# Mutating a nanobody against a HicB family antitoxin

Target, a bacterial HicB family toxin-antitoxin system antitoxin: MNTMTLDGFTAIITYDPDKDWFRGVIQGLNGTADFHGRSPEELRREFKASLDFFRAMCEKHGRPVRKPASGKFMVLMSPELHELAATAAQAEGTSLNALVERAIRHELSGH

Starting nanobody: QVQLVETGGGLVQAGGSLRLSCAASGNNFRSLPFGWYRQAPGKQRELVAAIATSGSSMYADSVQGRFTISRDNAKNAVYLQMNSLTPEDTAVYFCNALDTGGKDIPKAKEYWGQGTQVTVSS

Predicted structure:
């Protein structure tokens, strides 16, 4: 996956065969924003312009630029896995939530 | 000075599509960012989509993937293609132009159209 970074934001870059150019989509925004270019130099310039535009529109409307995470989400899994995970959490003296959080942290750390 | 006229609103069934057009008159179309806003009864006007002079676009989360903003500099027009409409999209839709006058977007002078009604029936 091709990415480009600017000011702590990451954009995913994809080729558009219909227009014969590249499209960048900025990640982590409170909304979506895109840009286009035919060269790495043009993409970097357009990334900055797109991000500046999004920030300015957010400032105009009193909105945060980044999407906040609540820390809550629903996980669906097989009944068998759910039972195994709940049993393992109880055996460790922890909650299912704590076990899931630990598993996610482990996966994201690359260990 | 910029005058804006929206067209293309109407009544459509849920799941349907509409294309709104905003005809801009006056100088400097190519130098202005544009936006589409909507206001449902009893709610505040909200930004739906905006397009920079470069053609870079941004969208509110509620319409991402369903709506597309575009501009045609030759025709001095801005469009909003609205797909997969739901009753929650029912609102008056307004075209907006921002005249920076060399100033930052938050301080831009705003020009507004009169609005076009979009009604999505279930």
């Amino acid at each position: 996956m091709n990415t480009m970074t600017l000011d702590g934001f990451t954009a995913i870059i994809t080729y558009d065969p219909d227009k014969d150019w590249f499209r960048g989509v900025i990640q982590g925004l409170n909304g979506t924003a895109d840009f286009h270019g035919r060269s790495p130099e043009e993409l970097r310039r357009e990334f900055k312009a797109s991000l500046d535009f999004f920030r300015a529109m957010c400032e105009k409307h009193g909105r945060p630029v980044r999407k906040p995470a609540s820390g809550k989400f629903m996980v669906l899994m097989s009944p068998e896995l759910h039972e195994l995970a709940a049993t393992a959490a109880q055996a460790e003296g922890t909650s299912l939530n704590a076990l899931v959080e630990r598993a996610i942290r482990h996966e994201l750390s690359g260990h | 000075q910029v005058q804006l006229v929206e067209t293309g609103g109407g009544l459509v069934q849920a799941g349907g599509s509409l294309r709104l057009s905003c005809a801009a008159s006056g100088n400097n179309f190519r130098s202005l960012p544009f936006g589409w806003y909507r206001q449902a009864p009893g709610k505040q006007r909200e930004l739906v989509a905006a397009i920079a002079t470069s053609g870079s676009s941004m969208y509110a989360d509620s319409v991402q993937g369903r709506f597309t903003i575009s501009r045609d500099n030759a025709k001095n027009a801005v469009y909003l293609q609205m797909n997969s409409l739901t009753p929650e999209d029912t609102a008056v839709y307004f075209c907006n132009a921002l005249d920076t006058g060399g100033k930052d977007i938050p301080k831009a002078k705003e020009y507004w159209g009169q609005g076009t009604q979009v009604t999505v029936s279930s």

The site spans a target helix, from Glu46 to His61, and a neighbouring strand, from Thr32 to His36. The nanobody's CDR2 pairs with the strand, while residues from all three CDRs and the framework meet the helix. Numbering is sequential along each chain and follows no antibody scheme.

All structures and binding changes here are computed, not measured. Each trial mutates the best nanobody so far, called the reference, and is compared with it.

## Trial 1

What happens when the starting design takes A50V and Y59H in CDR2, plus I105F in CDR3?

Prediction: The variant is predicted to bind much worse. Originally, Ala50 and Ile105 lie against target Phe53, and Tyr59 pairs its backbone with target Thr32. The variant cannot be placed reliably, so its contacts are unknown. Enlarging both neighbours of Phe53 may crowd it, but no single mutation can be blamed.

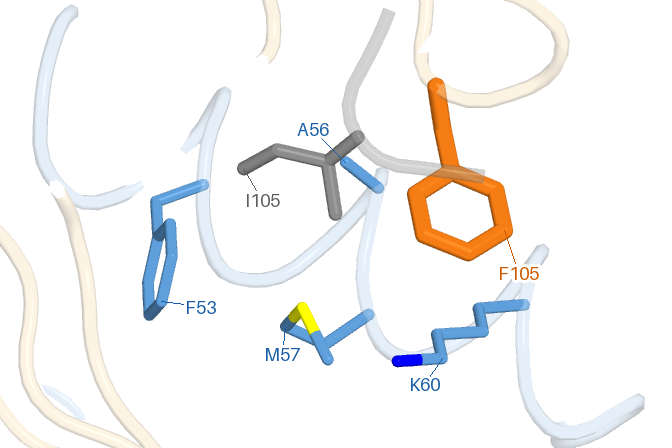
I105F near target Phe53, Ala56, Met57 and Lys60, with the old side chain gray, the new one orange and target residues blue. Throughout, dashed lines are the polar contacts of just the one model drawn; the discussion ignores those that don't recur across predictions.

## Trial 2

How does CDR2 respond to S56L, M58Q and Y59F together?

Prediction: These mutations are expected to reduce affinity sharply, and again no dependable binding arrangement emerges. In the reference, Ser56 touches target Ser50, Tyr59 pairs with the strand, and Met58 nestles among target Ala33, Phe53, Phe54 and Met57. Polar glutamine plausibly suits that oily patch poorly, though its effect is not isolated.

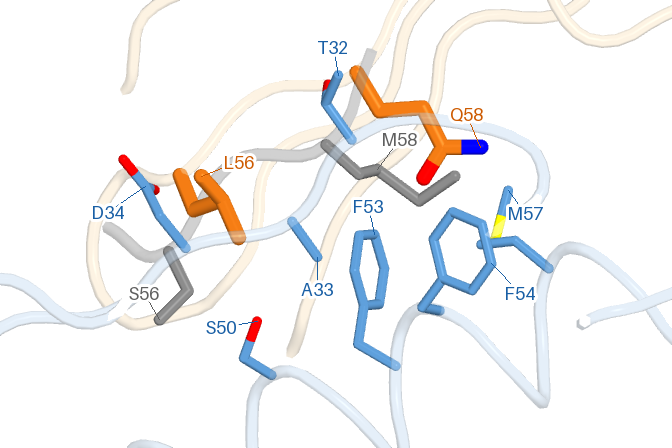
M58Q and S56L with target Thr32, Ala33, Asp34, Ser50, Phe53, Phe54 and Met57.

## Trial 3

What does removing a CDR2 side chain with S56G do?

Prediction: This nanobody is predicted to bind better and becomes the reference. Ser56 rests against target Ser50, whereas glycine only grazes target Asp34. Since contact is given up, the benefit may come from relieved crowding or from backbone angles that glycine adopts more easily.

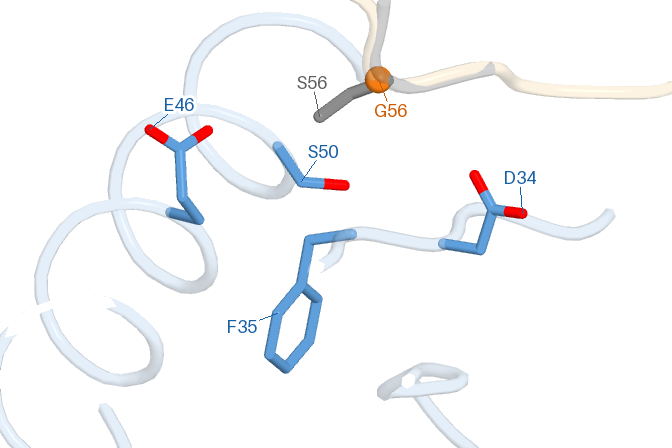
S56G with target Asp34, Phe35, Glu46 and Ser50.

## Trial 4

Can leucine stand in for isoleucine in CDR3, as I105L?

Prediction: The swap is expected to reduce affinity and is dropped. Both side chains lie against target Phe53 and Ala56, so the contacts do not explain the loss. Isoleucine branches closer to the backbone, which may fit this surface or support the loop better.

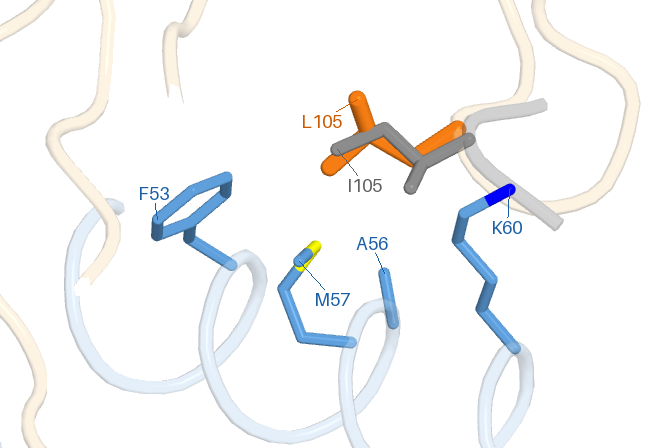
I105L with target Phe53, Ala56, Met57 and Lys60.

## Trial 5

What follows from S57G, where CDR2 meets the target strand?

Prediction: S57G is expected to enhance affinity, and it joins S56G in the reference. Serine and glycine make the same backbone hydrogen bonds to target Asp34. The serine side chain appears unnecessary, and removing it may let the paired backbones settle more comfortably.

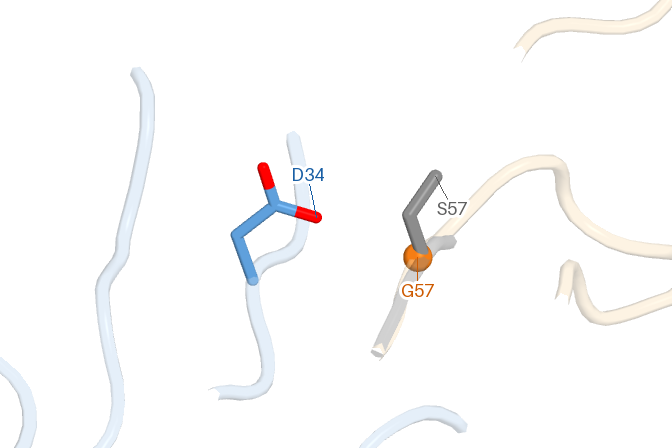
S57G beside target Asp34.

## Trial 6

Does shortening a CDR2 side chain with I51V matter?

Prediction: The variant is predicted to bind about as well, and the reference keeps Ile51. Either residue only brushes target Phe53, so the missing carbon probably contributes little to the interface.

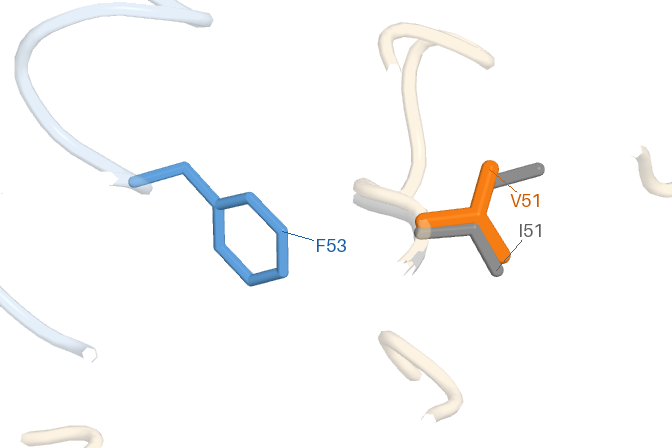
I51V near target Phe53.

## Trial 7

How does the branched, hydroxyl-bearing side chain introduced by G57T fare?

Prediction: Binding is predicted to be much worse. Threonine keeps the backbone bonds to target Asp34 and adds a side-chain hydrogen bond to it, but nanobody Ser54 loses its bond to target Glu46. Accommodating the branch may shift the loop, at a cost the new bond cannot repay.

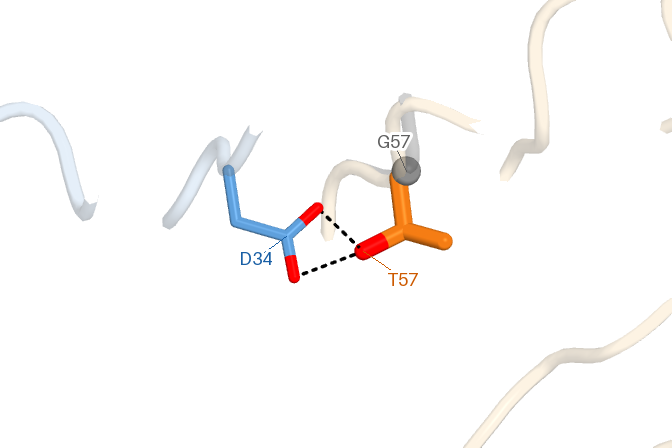
G57T beside target Asp34.

## Trial 8

What is the effect of trading a CDR2 ring for a short branch with Y59V?

Prediction: A large drop in affinity is expected. In the reference, Tyr59 both pairs its backbone with target Thr32 and leans against that residue. Valine keeps only the backbone bond, suggesting that the larger side chain supplies useful contact along the strand.

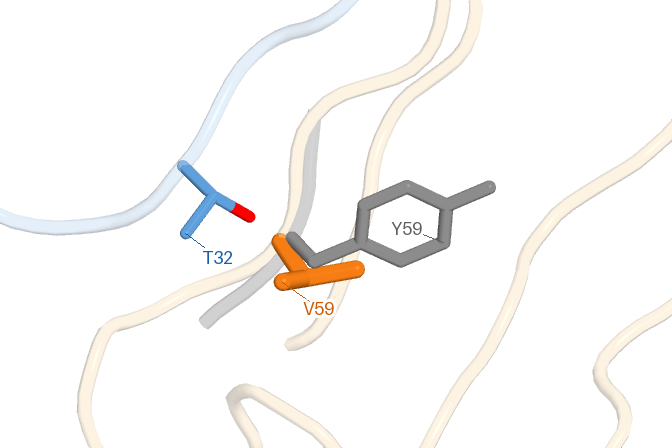
Y59V beside target Thr32.

## Trial 9

What if Y59P in CDR2 is combined with L98Y and E110S in CDR3?

Prediction: The combination is predicted to bind far worse, and its position on the target is uncertain. Proline lacks the backbone NH used in strand pairing, here with target Thr32. Tyrosine adds bulk where Leu98 meets target Met57 and Lys60, and serine cannot replace Glu110's salt bridge to that lysine. Any of these could contribute.

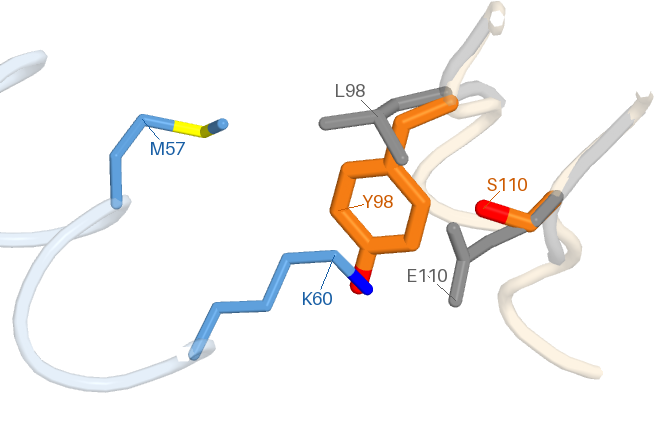
L98Y and E110S near target Met57 and Lys60, with the variant laid onto the earlier design's pose.

## Trial 10

How do P33F in CDR1 and L98D and P106W in CDR3 work together?

Prediction: Together they are expected to reduce affinity greatly. Nanobody Phe33 still touches target Phe53, as proline does. However, Asp98 loses leucine's contacts with target Met57 and Lys60, and Trp106 loses proline's with target Glu59 and Lys60. Unchanged Ile105 also leaves target Phe53 and Ala56. CDR3 appears to pull away from the helix, though the mutation responsible is unclear.

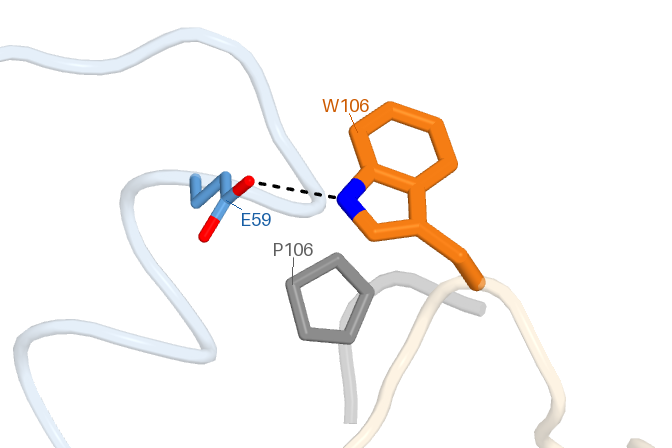
P106W near target Glu59, with the old binder laid onto the new pose.

## Trial 11

What comes of A52N in CDR2 alongside D104T and K107N in CDR3?

Prediction: The variant is predicted to bind better, and all three mutations enter the reference. Asn52 lies against target Phe53, as alanine does, while positions 104 and 107 make no lasting target contact before or after. The contacts leave the gain unexplained, and no mutation can be credited alone.

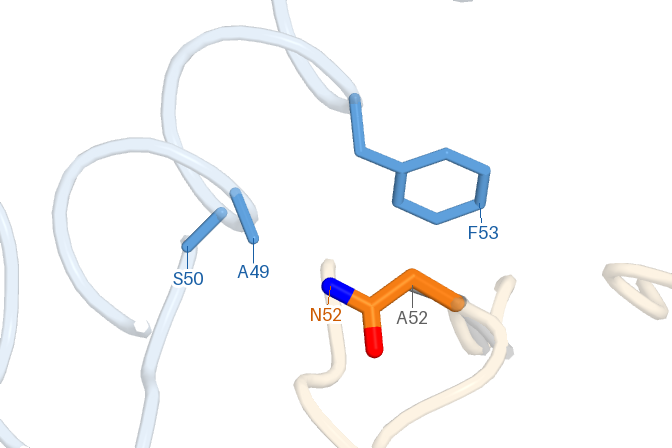
A52N with target Ala49, Ser50 and Phe53.

## Trial 12

What happens when A50G removes a methyl group from CDR2?

Prediction: Affinity is expected to stay about the same, so Ala50 remains. Alanine sits against target Phe53, while glycine scarcely reaches it. This contact seems to be a minor one, perhaps because other nanobody residues also cover the ring.

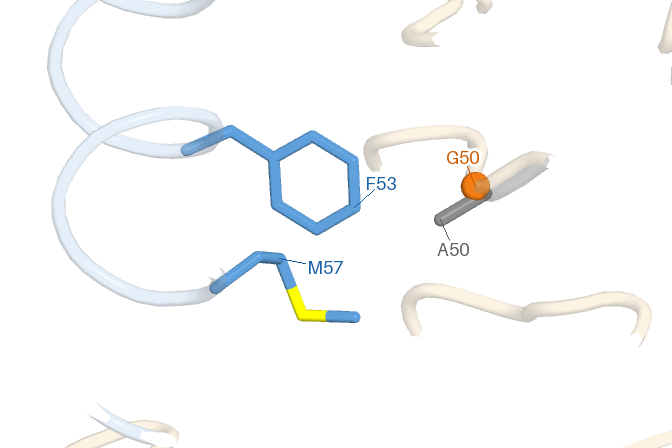
A50G with target Phe53 and Met57.

## Trial 13

How does the more flexible CDR3 side chain of L98M compare?

Prediction: Little change in binding is predicted, and Leu98 stays. Both residues rest against target Met57. They are hydrophobic and similar in size, which probably lets either do the same job.

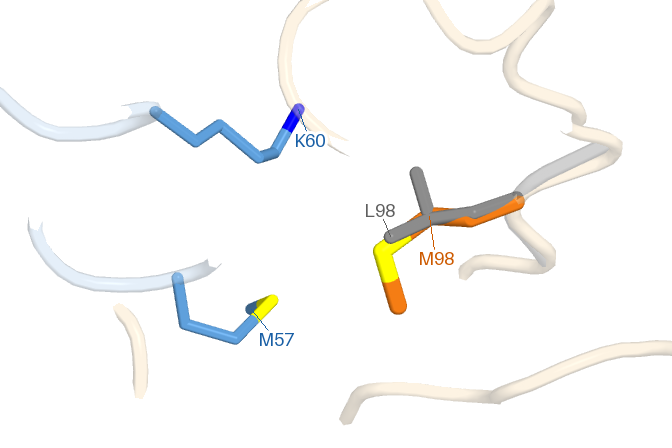
L98M with target Met57 and Lys60.

## Trial 14

What does a long, positive side chain do in CDR2, with G56R?

Prediction: This nanobody is predicted to bind much worse. Glycine only skims target Asp34, Phe35 and Phe53. Arginine reaches target Ala49 and Ser50 and forms a salt bridge with target Glu46, while nanobody Leu98 and Ile105 gain contact with target Lys60.

However, nanobody Ser54 loses its hydrogen bond to Glu46, and Gly57 loses its backbone bonds to Asp34. The bulky residue seems to pry CDR2 off the strand, outweighing the new contacts.

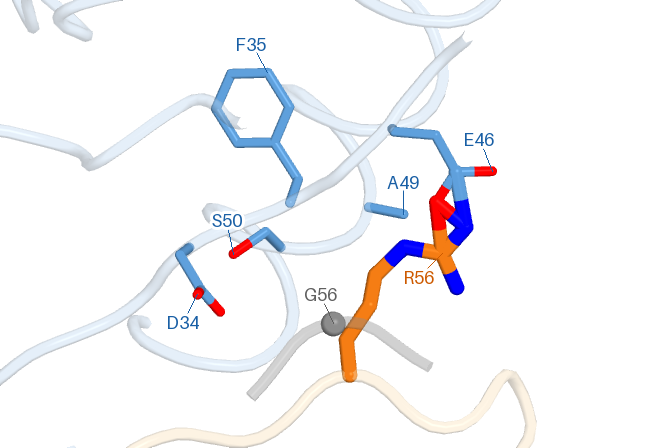
G56R with target Asp34, Phe35, Glu46, Ala49 and Ser50.

## Trial 15

And what does arginine do in CDR3, with L98R?

Prediction: L98R is expected to reduce affinity. Leucine's contact with target Met57 gives way to a positive charge near target Lys60. Although nanobody Tyr37 gains a hydrogen bond to that lysine, Ile105 loses target Phe53 and Pro106 loses target Glu59 and Lys60. Repulsion between like charges may be displacing CDR3.

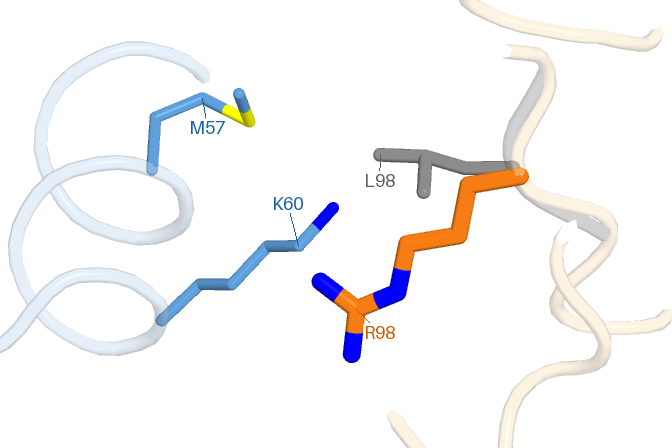
L98R with target Met57 and Lys60.

## Trial 16

How does the strand pairing respond to a hydrophobic side chain, G57L?

Prediction: The variant is predicted to bind far worse. The backbone bonds to target Asp34 persist, but nanobody Tyr59 no longer leans against target Thr32. As with threonine here, a nearby contact disappears, suggesting that added bulk disturbs the loop.

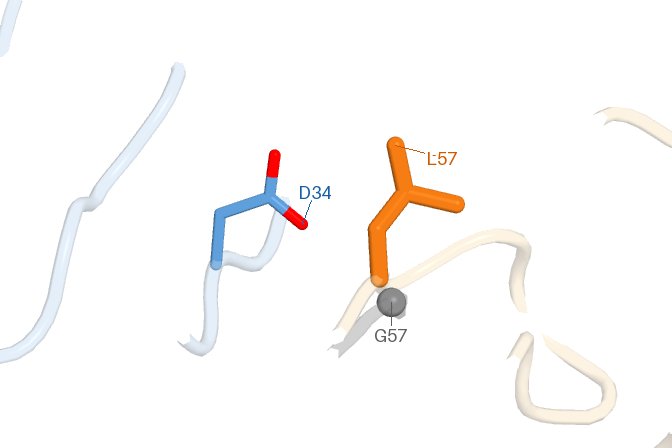
G57L beside target Asp34.

## Trial 17

What does adding a hydroxyl group to CDR2 with G55S bring?

Prediction: Affinity is expected to be essentially unchanged, and Gly55 is kept. Glycine lightly touches target His36, whereas serine rests against it and hydrogen-bonds to both it and target Glu46. These bonds may merely offset the cost of shedding water or losing glycine's backbone freedom.

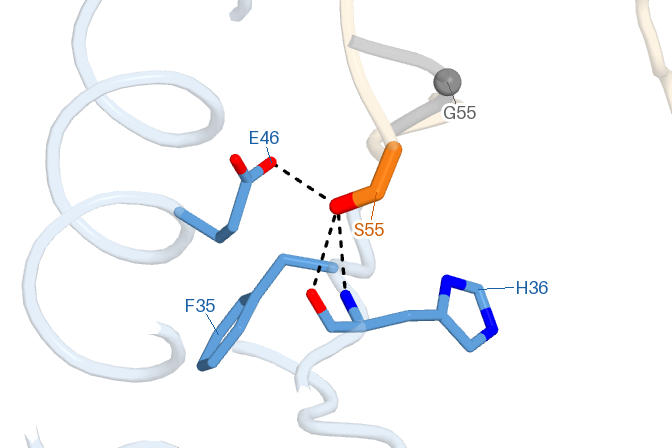
G55S with target Phe35, His36 and Glu46.

## Trial 18

How does a flexible, polar side chain fare in G57Q?

Prediction: Glutamine is expected to reduce affinity sharply. The backbone bonds to target Asp34 remain, so the contacts reveal no cause. Threonine, leucine and glutamine differ in chemistry, yet all do badly, and even serine trails glycine. That pattern points to limited room or a backbone shape that favors glycine.

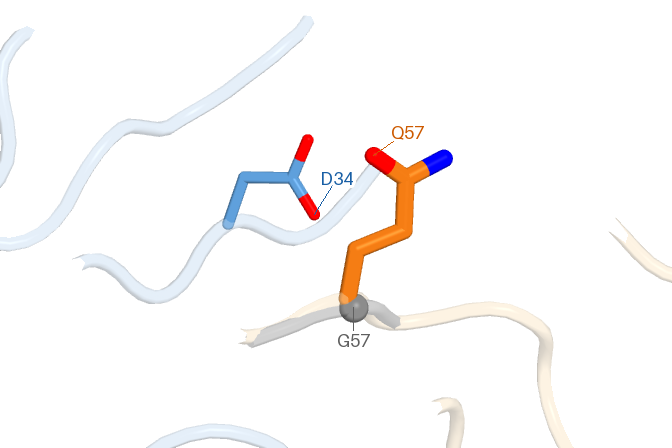
G57Q beside target Asp34.

## Trial 19

What results from N52I, S54T and Y59H together in CDR2?

Prediction: The variant is predicted to bind worse and is not kept. Ile52 retains the contact with target Phe53 and adds target Ala49. Thr54 keeps the hydrogen bond to target Glu46 and also rests against it. His59 preserves the backbone pairing with target Thr32 and adds a hydrogen bond, but no longer leans on it as tyrosine does. That loss echoes Y59V, though these mutations cannot be judged separately.

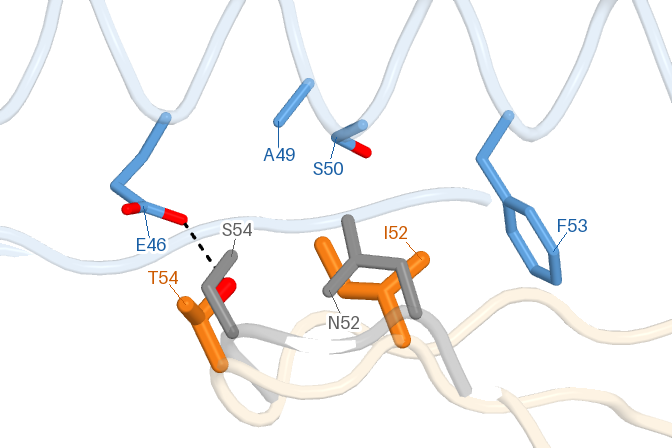
N52I and S54T with target Glu46, Ala49, Ser50 and Phe53.

## The final design

The best design comes from trial 11 and carries A52N, S56G, S57G, D104T and K107N. It is predicted to bind much better than the starting nanobody, and its interface is modelled with confidence.

Final sequence: QVQLVETGGGLVQAGGSLRLSCAASGNNFRSLPFGWYRQAPGKQRELVAAINTSGGGMYADSVQGRFTISRDNAKNAVYLQMNSLTPEDTAVYFCNALDTGGKTIPNAKEYWGQGTQVTVSS

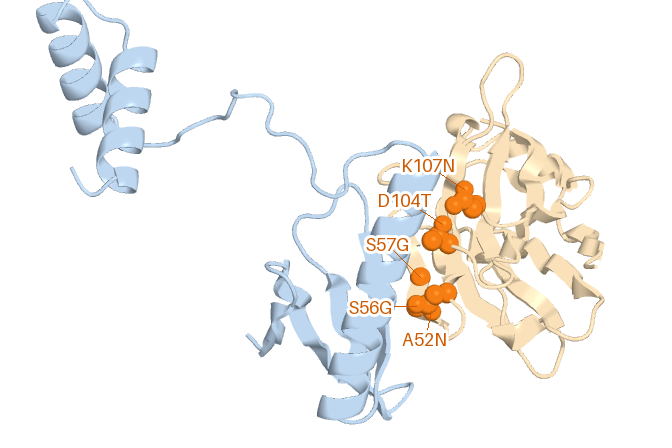
The final complex, with the target pale blue, the binder pale orange and side chains that differ from the start as orange spheres.

## What does this target want from a binder?

Along the target strand, the predictions favor close backbone pairing, with nanobody Gly57 against target Asp34 and Tyr59 against target Thr32. Glycine does best at positions 56 and 57, and tyrosine does far better than valine at 59. Nearby, nanobody Ser54 hydrogen-bonds to target Glu46.

On the helix, they favor hydrophobic cover for target Phe53 and Met57. Nanobody Met58 touches both, although it is never mutated alone. Isoleucine is preferred over leucine at 105, leucine or methionine suits 98, and alanine or glycine serves at 50. Nanobody Pro33, Leu47, Asn52 and Pro106 add further contact.

At the edges, the modelled interface pairs nanobody Glu110 with target Lys60, Asp61 with target Lys67, and Tyr37 with target His61, though none is tested individually.

The predictions disfavor bulk at nanobody positions 56 and 57 and a positive charge at 98. Extra hydrogen bonds or salt bridges bring no predicted gain in these trials when they come at the expense of existing contacts.